# Fitting a nanobody to a polyketide cyclase

How does a binder cover a greasy patch while also satisfying the charges and backbone groups beside it? This site on a polyketide cyclase from Actinomycetes poses that problem. Leucines on a helix and nearby loops offer nonpolar surface, while an adjoining strand presents an arginine, an aspartate and backbone groups able to form hydrogen bonds.

Target sequence: MSTITGRRVVRASLDDAARLFLDWSQDARWRAQVRRMTVEPPGPARAGQRIVEELRFAGLDFVTPTRVEHAGPTDAEYRGGSAAVTVHGARRLQALPEGRVALVATLHIRLRGPLRPLTGLLAPSYRRLQEHDLDRLARILDSGTPDGDRAPLRERSAT

Starting nanobody (VHH) sequence: QVQLVESGGGLVQPGGSLRLSCAASGFTFDDYMMNWVRQPPGKGLEWVSGIIAIKNIKVYADSVEGRFTIIRDNDKKMVYLQMTSLKTEDTAVYYCAKDVIWGLSGDGPDVDHEGQGTQVTVSS

A model of the two together, with the target as the first chain:
């Protein structure tokens, strides 16, 4: 079992932060290697919500179902897995002075089956991916920029 | 345009050895985990082995670990399966594959194949 924790402080309201960080259907906007997040029922995290994550990582395609086990205004917890991986994670928001919010993401992950020996080998690469994704999320929330100035995260401005 | 062409199969006795080859074209080879899968007579596809391009990490099904070795050559766009200590249970059509999805079944990735495969027959 590998534990991966990331923390970022942003200048945003709790509502703005929650709209992205506590709604898994929004993950493709800030997580670069998520191909699709399917949630049922649609919308922000709620207890019992089912999530299917389609992720390309390290040249492998993963499909991972999870379920939200708890959801509140500032936190949510999910658990699940597939024949290839077991996951348990949480996302938390904490109000800070001067209009700041801490974003905290914690993930416990273990690869299963033929991939099980690779959990420790691949965890540093996944930690780097999470750090990059949190930086992207923080840039979105910190910008406060009118929509016309914000570049789409998934398409990049290269043409 | 994706093409995977398998070769090197044949008839061998139990305990024998074979080396399978797969020539790949039509995609960015270095971006994919490359895999061998097999279809035993009267059964569905089963995953045998894979090799991740990054660091050449090799993974094997329990039934073949210690007997089979997967090798990739990114310059030549080739994947090989060195098989030793062959058993009658290894009799199958062998395919190489790039498009596998992890998480849908219990014993390995869900697999598809592009080529015609190569027959391996292990007969006492």
């Amino acid at each position: 079992m590998s534990t991966i924790t990331g923390r970022r402080v942003v200048r945003a309201s709790l509502d703005d932060a929650a709209r992205l960080f506590l709604d898994w259907s929004q993950d493709a906007r800030w997580r670069a290697q998520v191909r699709r997040m399917t949630v049922e029922p649609p919308g922000p995290a709620r207890a019992g919500q089912r999530i299917v994550e389609e992720l390309r990582f390290a040249g492998l395609d993963f499909v991972t179902p999870t379920r939200v086990e708890h959801a509140g205004p500032t936190d949510a917890e999910y658990r699940g897995g597939s024949a290839a991986v077991t996951v348990h994670g949480a996302r938390r928001l904490q109000a800070l002075p001067e209009g700041r919010v801490a974003l905290v993401a914690t993930l416990h992950i273990r690869l299963r089956g033929p991939l099980r020996p690779l959990t420790g080998l691949l965890a540093p690469s996944y930690r780097r991916l999470q750090e990059h994704d949190l930086d992207r999320l923080a840039r979105i929330l910190d910008s406060g920029t009118p929509d016309g100035d914000r570049a789409p995260l998934r398409e990049r401005s290269a043409t | 345009q994706v093409q995977l062409v398998e070769s090197g199969g044949g008839l061998v006795q139990p305990g024998g050895s074979l080396r399978l080859s797969c020539a790949a074209s039509g995609f960015t080879f270095d971006d994919y985990m490359m895999n061998w899968v097999r279809q035993p007579p009267g059964k569905g596809l089963e995953w045998v082995s894979g090799i991740i391009a990054i660091k050449n990490i090799k993974v094997y099904a329990d039934s073949v670990e210690g007997r089979f070795t997967i090798i990739r050559d990114n310059d030549k766009k080739m994947v090989y399966l060195q098989m030793t200590s062959l058993k009658t249970e290894d009799t199958a059509v062998y395919y190489c594959a790039k498009d596998v999805i992890w998480g849908l079944s219990g014993d390995g990735p869900d697999v598809d194949h592009e080529g015609q495969g190569t027959q391996v027959t292990v007969s006492s």

Residues are numbered sequentially along each chain, not by an antibody scheme. All structures and binding outcomes here are computed rather than measured.

In the starting design, binder Trp102 lies against target Leu60, Phe62, Ala84, Pro114 and Leu115, and its backbone hydrogen-bonds to that of target Asp61 and Val63. Binder Met33 and Ile52 also meet target Leu60, while binder Ile101 and Leu104 cover target Val63. Binder Trp47 rests on target Pro114, binder Ile57 on target Leu118 and Leu121, and the backbone of binder Asp31 hydrogen-bonds to target Arg56. This design is the first running best.

## Design 1

What does Y32G, which removes an aromatic side chain, do to binding?

Predicted binding is stronger, and this becomes the running best. Binder position 32 only grazes target Arg56 and Gly59 with either residue. Elsewhere, binder Asp99 gains a salt bridge to target Arg56, although binder Lys98 also brings its positive charge near that arginine. The new pairing may outweigh the repulsion.

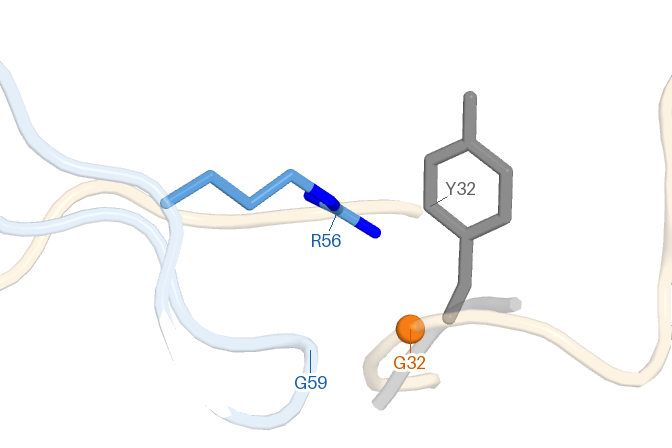
Y32G near target Arg56 and Gly59, with the old side chain in gray, the new residue in orange and target residues in blue. In every panel, a dashed line is a polar contact in that particular model; only those that persist from model to model count as bonds in the text.

## Design 2

How does G32H compare with keeping the glycine?

Predicted binding is about the same, so Gly32 stays. The histidine merely brushes target Arg56. Binder Asp31 gains a backbone hydrogen bond to that arginine and binder Lys98 is no longer close to it, but these seemingly favorable shifts bring no net benefit.

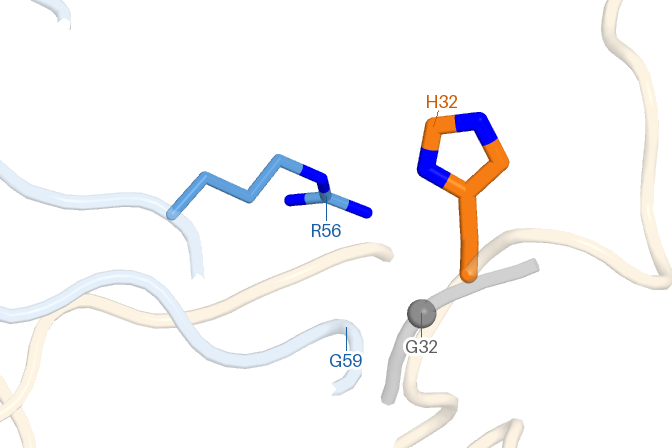
G32H beside target Arg56 and Gly59.

## Design 3

What follows when D31Y trades an acid for an aromatic ring?

The change is predicted to be harmful and is dropped. Both residues make only marginal contact with target Arg56, so the contacts do not explain the result. One possibility is that aspartate's negative charge attracts the arginine from a distance.

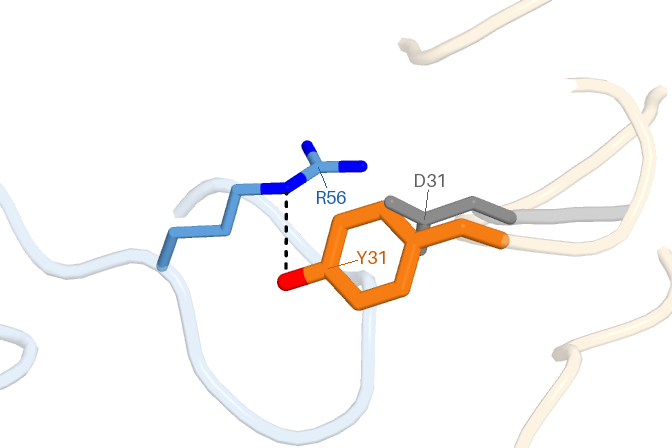
D31Y beside target Arg56.

## Design 4

What happens when G32Y restores tyrosine and I57T introduces a smaller, more polar residue?

Predicted binding is stronger, and both changes enter the running best. Binder Tyr32 now lies against target Arg56, and binder Thr57 keeps isoleucine's contacts with target Leu118 and Leu121. Binder Ile52 and Ile54 gain packing on those leucines, respectively. Near target Arg56, binder Asp31 regains its backbone hydrogen bond and binder Lys98 withdraws. The loops may be seating better, but neither change can be credited alone.

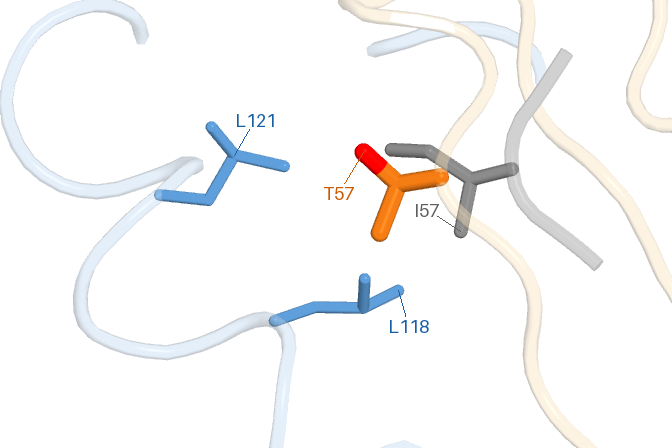
I57T with target Leu118 and Leu121.

## Design 5

How does the binder fare with T57A and D112S together?

The pair is predicted to be helpful and is carried forward. Binder Ala57 only skims target Leu118 and Leu121, where threonine packed, and binder position 112 has no steady target contact before or after. Close packing from position 57 thus appears dispensable, though the contacts do not reveal which change supplies the gain.

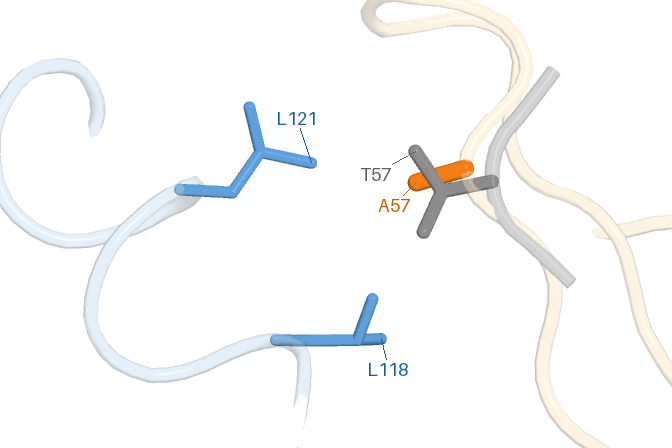
T57A with target Leu118 and Leu121.

## Design 6

What is the effect of combining I54F with V100P?

Predicted binding is much weaker, and neither is kept. Binder Ile54 touches target Ala58 and Leu121, whereas phenylalanine leaves the alanine and meets target Leu121 and Leu122. Binder position 100 still grazes target Asp61, and a salt bridge gained between binder Asp99 and target Arg56 does not rescue the design. The ring may fit poorly, or proline may distort its loop.

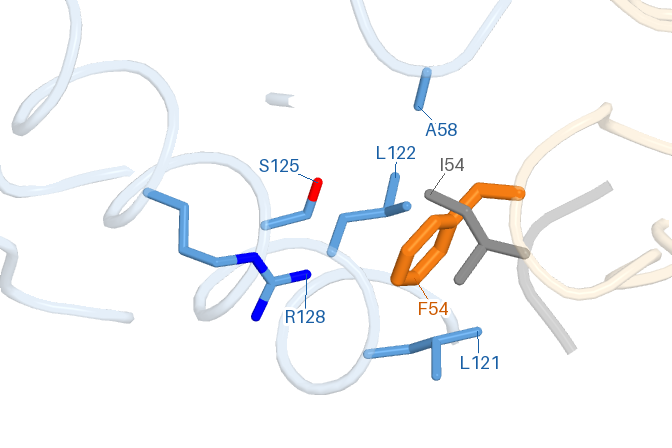
I54F among target Ala58, Leu121, Leu122, Ser125 and Arg128.

## Design 7

Where do K55G and V100I leave the design?

Together they are predicted to be harmless, and the running best stands. Glycine gives up the packing of binder Lys55 on target Leu121, while binder Ile100 brushes target Asp61 just as valine does. Unless the changes offset each other, the lysine contact seems to contribute little.

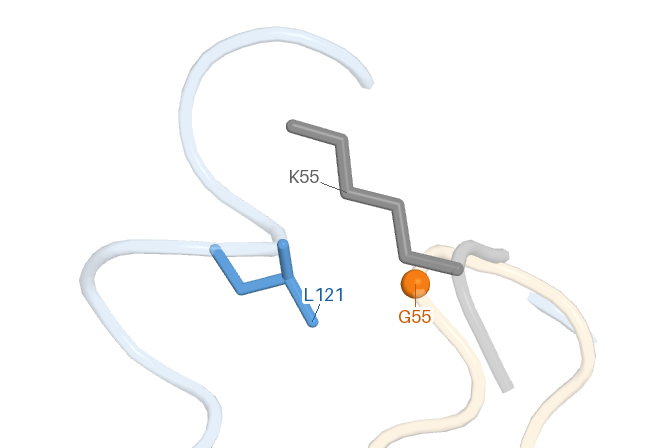
K55G beside target Leu121.

## Design 8

What comes of enlarging two nearby side chains with A57L and V59Y?

Predicted binding is far weaker, so both are discarded. In the running best, binder Ala57 lightly touches target Leu118 and Leu121, and binder Val59 nestles against target Pro114, Leu115 and Leu118. The variant cannot be placed reliably on the target. Crowding is plausible, but this pair alone cannot assign it to either change.

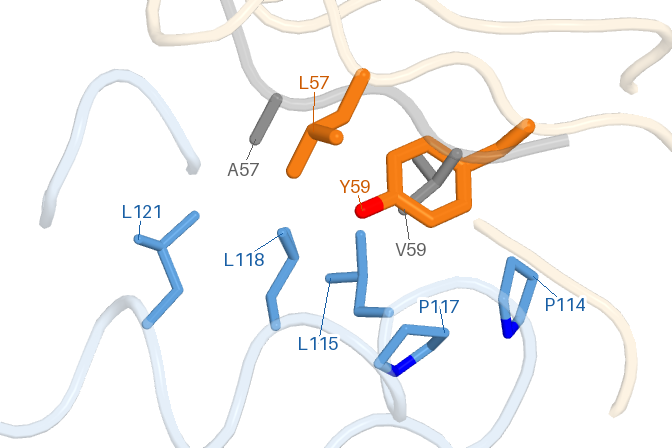
V59Y and A57L with target Pro114, Leu115, Pro117, Leu118 and Leu121.

## Design 9

What does I52L do by moving a side-chain branch?

It is predicted to be harmful, and Ile52 stays. Leucine keeps the contact with target Leu60 and adds target Leu118 and Leu122, but binder Ile54 loses its packing on target Leu121. The new shape may displace its neighbor, so touching more of the target need not mean fitting it better.

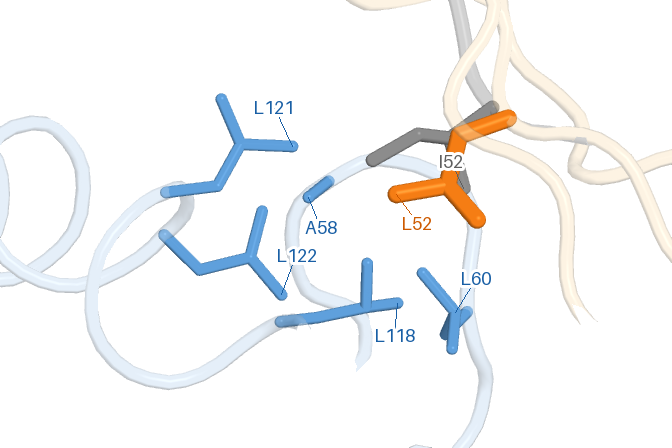
I52L among target Ala58, Leu60, Leu118, Leu121 and Leu122.

## Design 10

How does binding respond when K55Q removes a positive charge?

Predicted binding is essentially unchanged, and the running best keeps Lys55. Glutamine rests on target Leu121 as lysine does. Along with the glycine in design 7, this suggests that neither charge nor length matters much here.

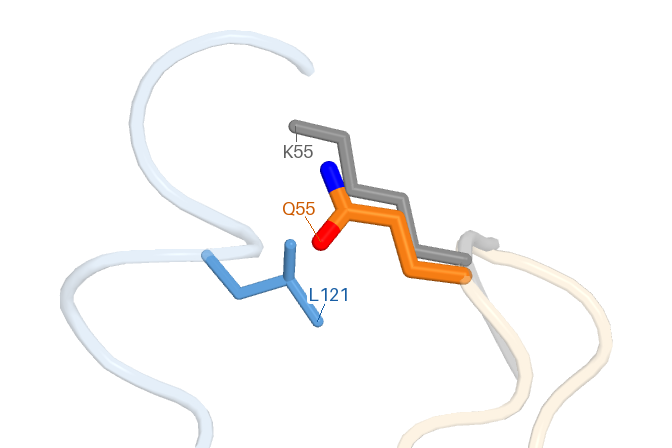
K55Q beside target Leu121.

## Design 11

What happens when M33Q puts in a polar side chain of similar length?

The change is predicted to be very harmful and is rejected. Binder Met33 packs against target Leu60 and shares a backbone hydrogen bond with target Gly59, whereas the glutamine variant has no dependable modelled position. An amide is costly to bury without hydrogen-bond partners, which may be why it does not suit the leucine.

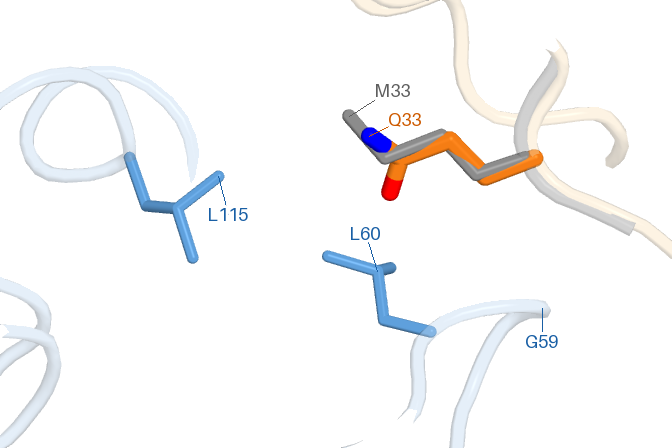
M33Q laid onto the earlier design's pose, with target Gly59, Leu60 and Leu115.

## Design 12

How does V100H compare with the running best?

Predicted binding is much weaker, so Val100 remains. Either residue scarcely reaches target Asp61, leaving the loss unexplained by contacts. Since isoleucine is tolerated in design 7 and proline accompanies a large loss in design 6, the binder loop may need a branched, nonpolar residue here to hold its shape.

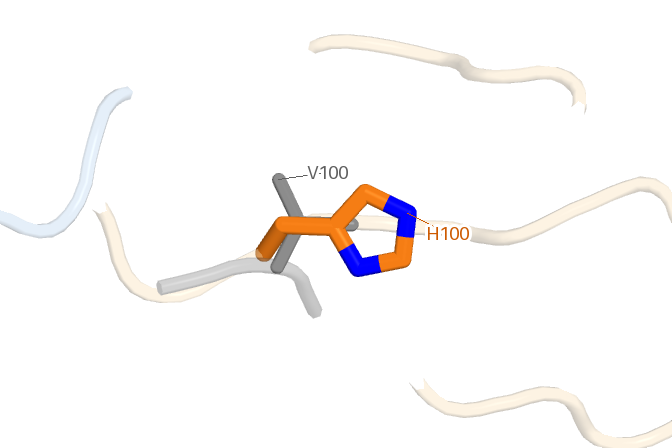
V100H, with no target residue close enough to be drawn.

## Design 13

What results from pairing Y32R with V59L?

The pair is predicted to be very harmful and is not retained. Binder Arg32 replaces tyrosine's packing on target Arg56 with a nearby like charge, and binder Asp31 loses its backbone hydrogen bond there. Binder Leu59 keeps target Leu118 but loses valine's contacts with target Pro114 and Leu115. Repulsion and poorer packing could both contribute.

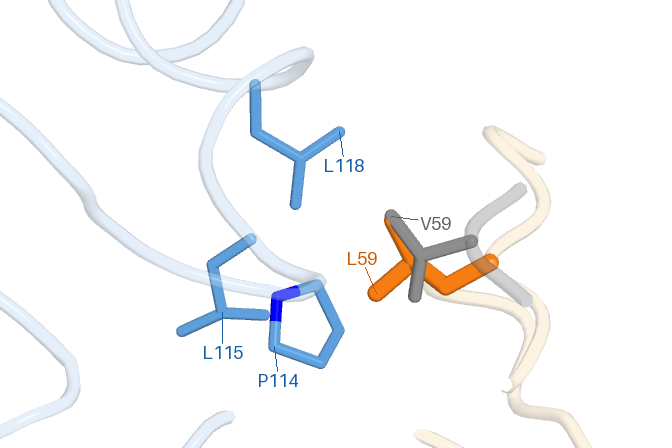
V59L with target Pro114, Leu115 and Leu118.

## Design 14

What if M33G removes the side chain altogether?

Predicted binding is weaker, and Met33 is kept. The backbone hydrogen bond to target Gly59 survives, but packing on target Leu60 disappears, and binder Ile54 shifts from target Leu121 to Leu122. The loss is smaller than with glutamine, suggesting that a gap here costs less than a buried polar group.

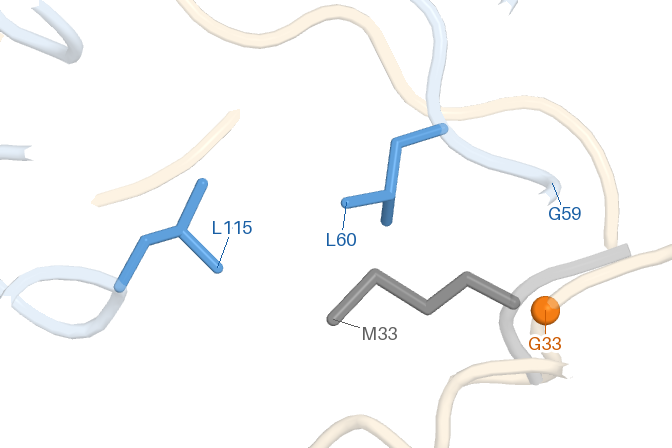
M33G with target Gly59, Leu60 and Leu115.

## Design 15

What does V59Y do on its own?

Predicted binding is far weaker, and the running best is unchanged. Valine fits against target Pro114, Leu115 and Leu118, while tyrosine leaves the binder without a trustworthy placement. This change alone is enough for a loss like that in design 8, so the effect of A57L remains unknown.

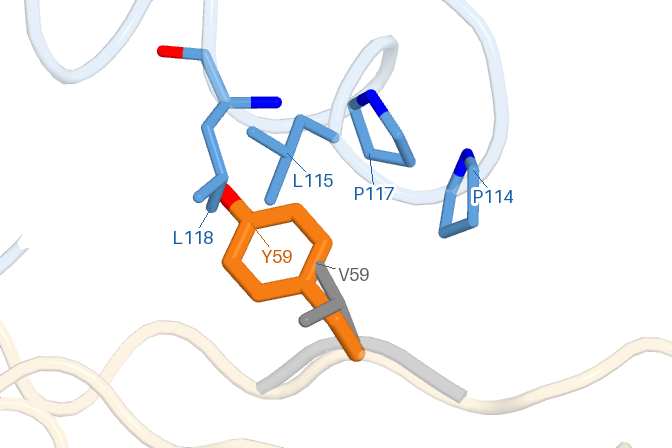
V59Y laid onto the earlier design's pose, with target Pro114, Leu115, Pro117 and Leu118.

## Design 16

How does V59F, the same ring without its hydroxyl, fare?

It too is predicted to be very harmful and is dropped. Binder Phe59 touches target Leu118 but loses target Pro114 and Leu115, as leucine does in design 13. Size and shape therefore seem a likelier problem than tyrosine's hydroxyl.

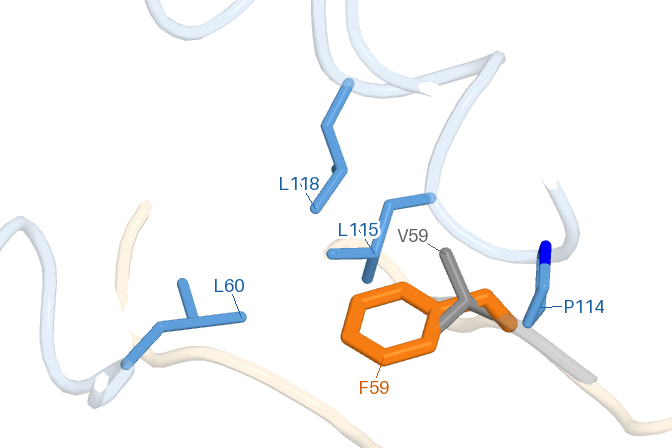
V59F with target Leu60, Pro114, Leu115 and Leu118.

## Design 17

What is the outcome of M33F together with I101Q?

Predicted binding is much weaker, and neither change is adopted. Beforehand, binder Met33 engages target Gly59 and Leu60, and binder Ile101 grazes target Asp61 and Val63. Afterward, the modelled complex is too uncertain to read. A rigid ring may not fit where flexible methionine does, but the glutamine could also be responsible.

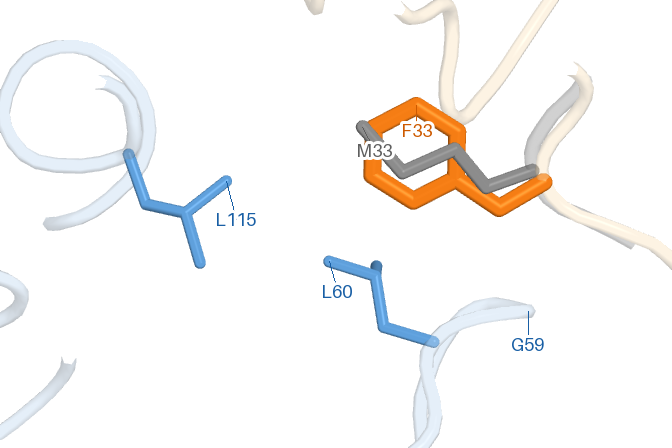
M33F laid onto the earlier design's pose, with target Gly59, Leu60 and Leu115.

## Design 18

What happens when I52Y adds bulk and I54A removes it nearby?

The combination is predicted to be very harmful, so both isoleucines stay. In the running best, binder Ile52 meets target Leu60, and binder Ile54 spans target Ala58 and Leu121. No convincing bound arrangement emerges for the variant. Tyrosine may crowd the interface, alanine may leave a gap, or both.

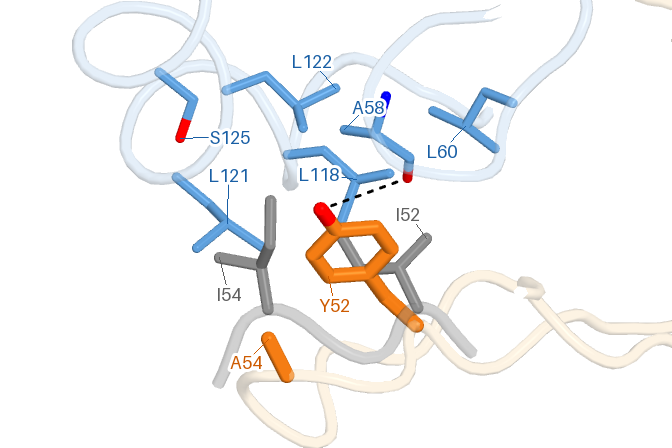
I52Y and I54A among target Ala58, Leu60, Leu118, Leu121, Leu122 and Ser125.

## The overall best design

Design 5 ranks highest, with much stronger predicted binding than the start and a confidently modelled interface. Because position 32 returns to tyrosine, its net changes are I57A and D112S.

Final sequence: QVQLVESGGGLVQPGGSLRLSCAASGFTFDDYMMNWVRQPPGKGLEWVSGIIAIKNAKVYADSVEGRFTIIRDNDKKMVYLQMTSLKTEDTAVYYCAKDVIWGLSGDGPDVSHEGQGTQVTVSS

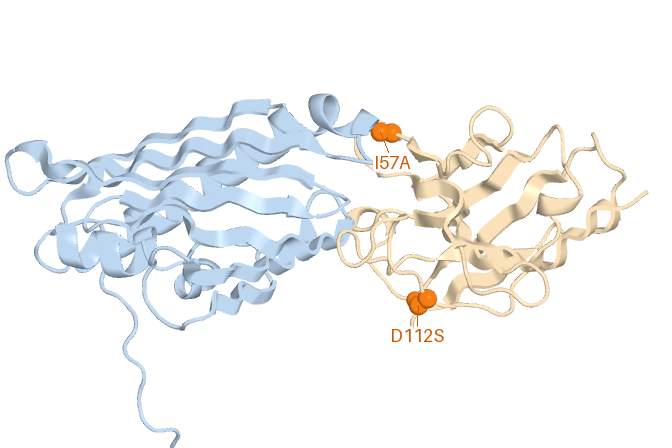
The whole final complex, with the target in pale blue, the binder in pale orange and the side chains that differ from the start as orange spheres.

## What this target wants from a binder

The predictions favor closely fitted nonpolar side chains over target Leu60 and the surface from Pro114 to Leu121. In the binder, that means flexible methionine at 33, isoleucine at 52 and compact valine at 59. Binder Ile54 also appears useful, though it is changed only in pairs. Binder Trp102 combines broad packing with backbone pairing to the target strand, supported by binder Trp47 and Leu104, but the importance of these residues is inferred from contacts alone.

Near target Arg56, the predictions favor binder Asp31, and the best design has Tyr32, although glycine ranks higher in the starting context. Binder position 57 can be small, position 55 appears tolerant, and position 100 suits valine or isoleucine despite hardly touching the target.

The binder changes to avoid on these predictions are aromatic rings at 59, glutamine or glycine at 33, leucine at 52, tyrosine at 31 and histidine at 100. Arginine at 32 and proline at 100 are also suspect, though each is seen only alongside another change.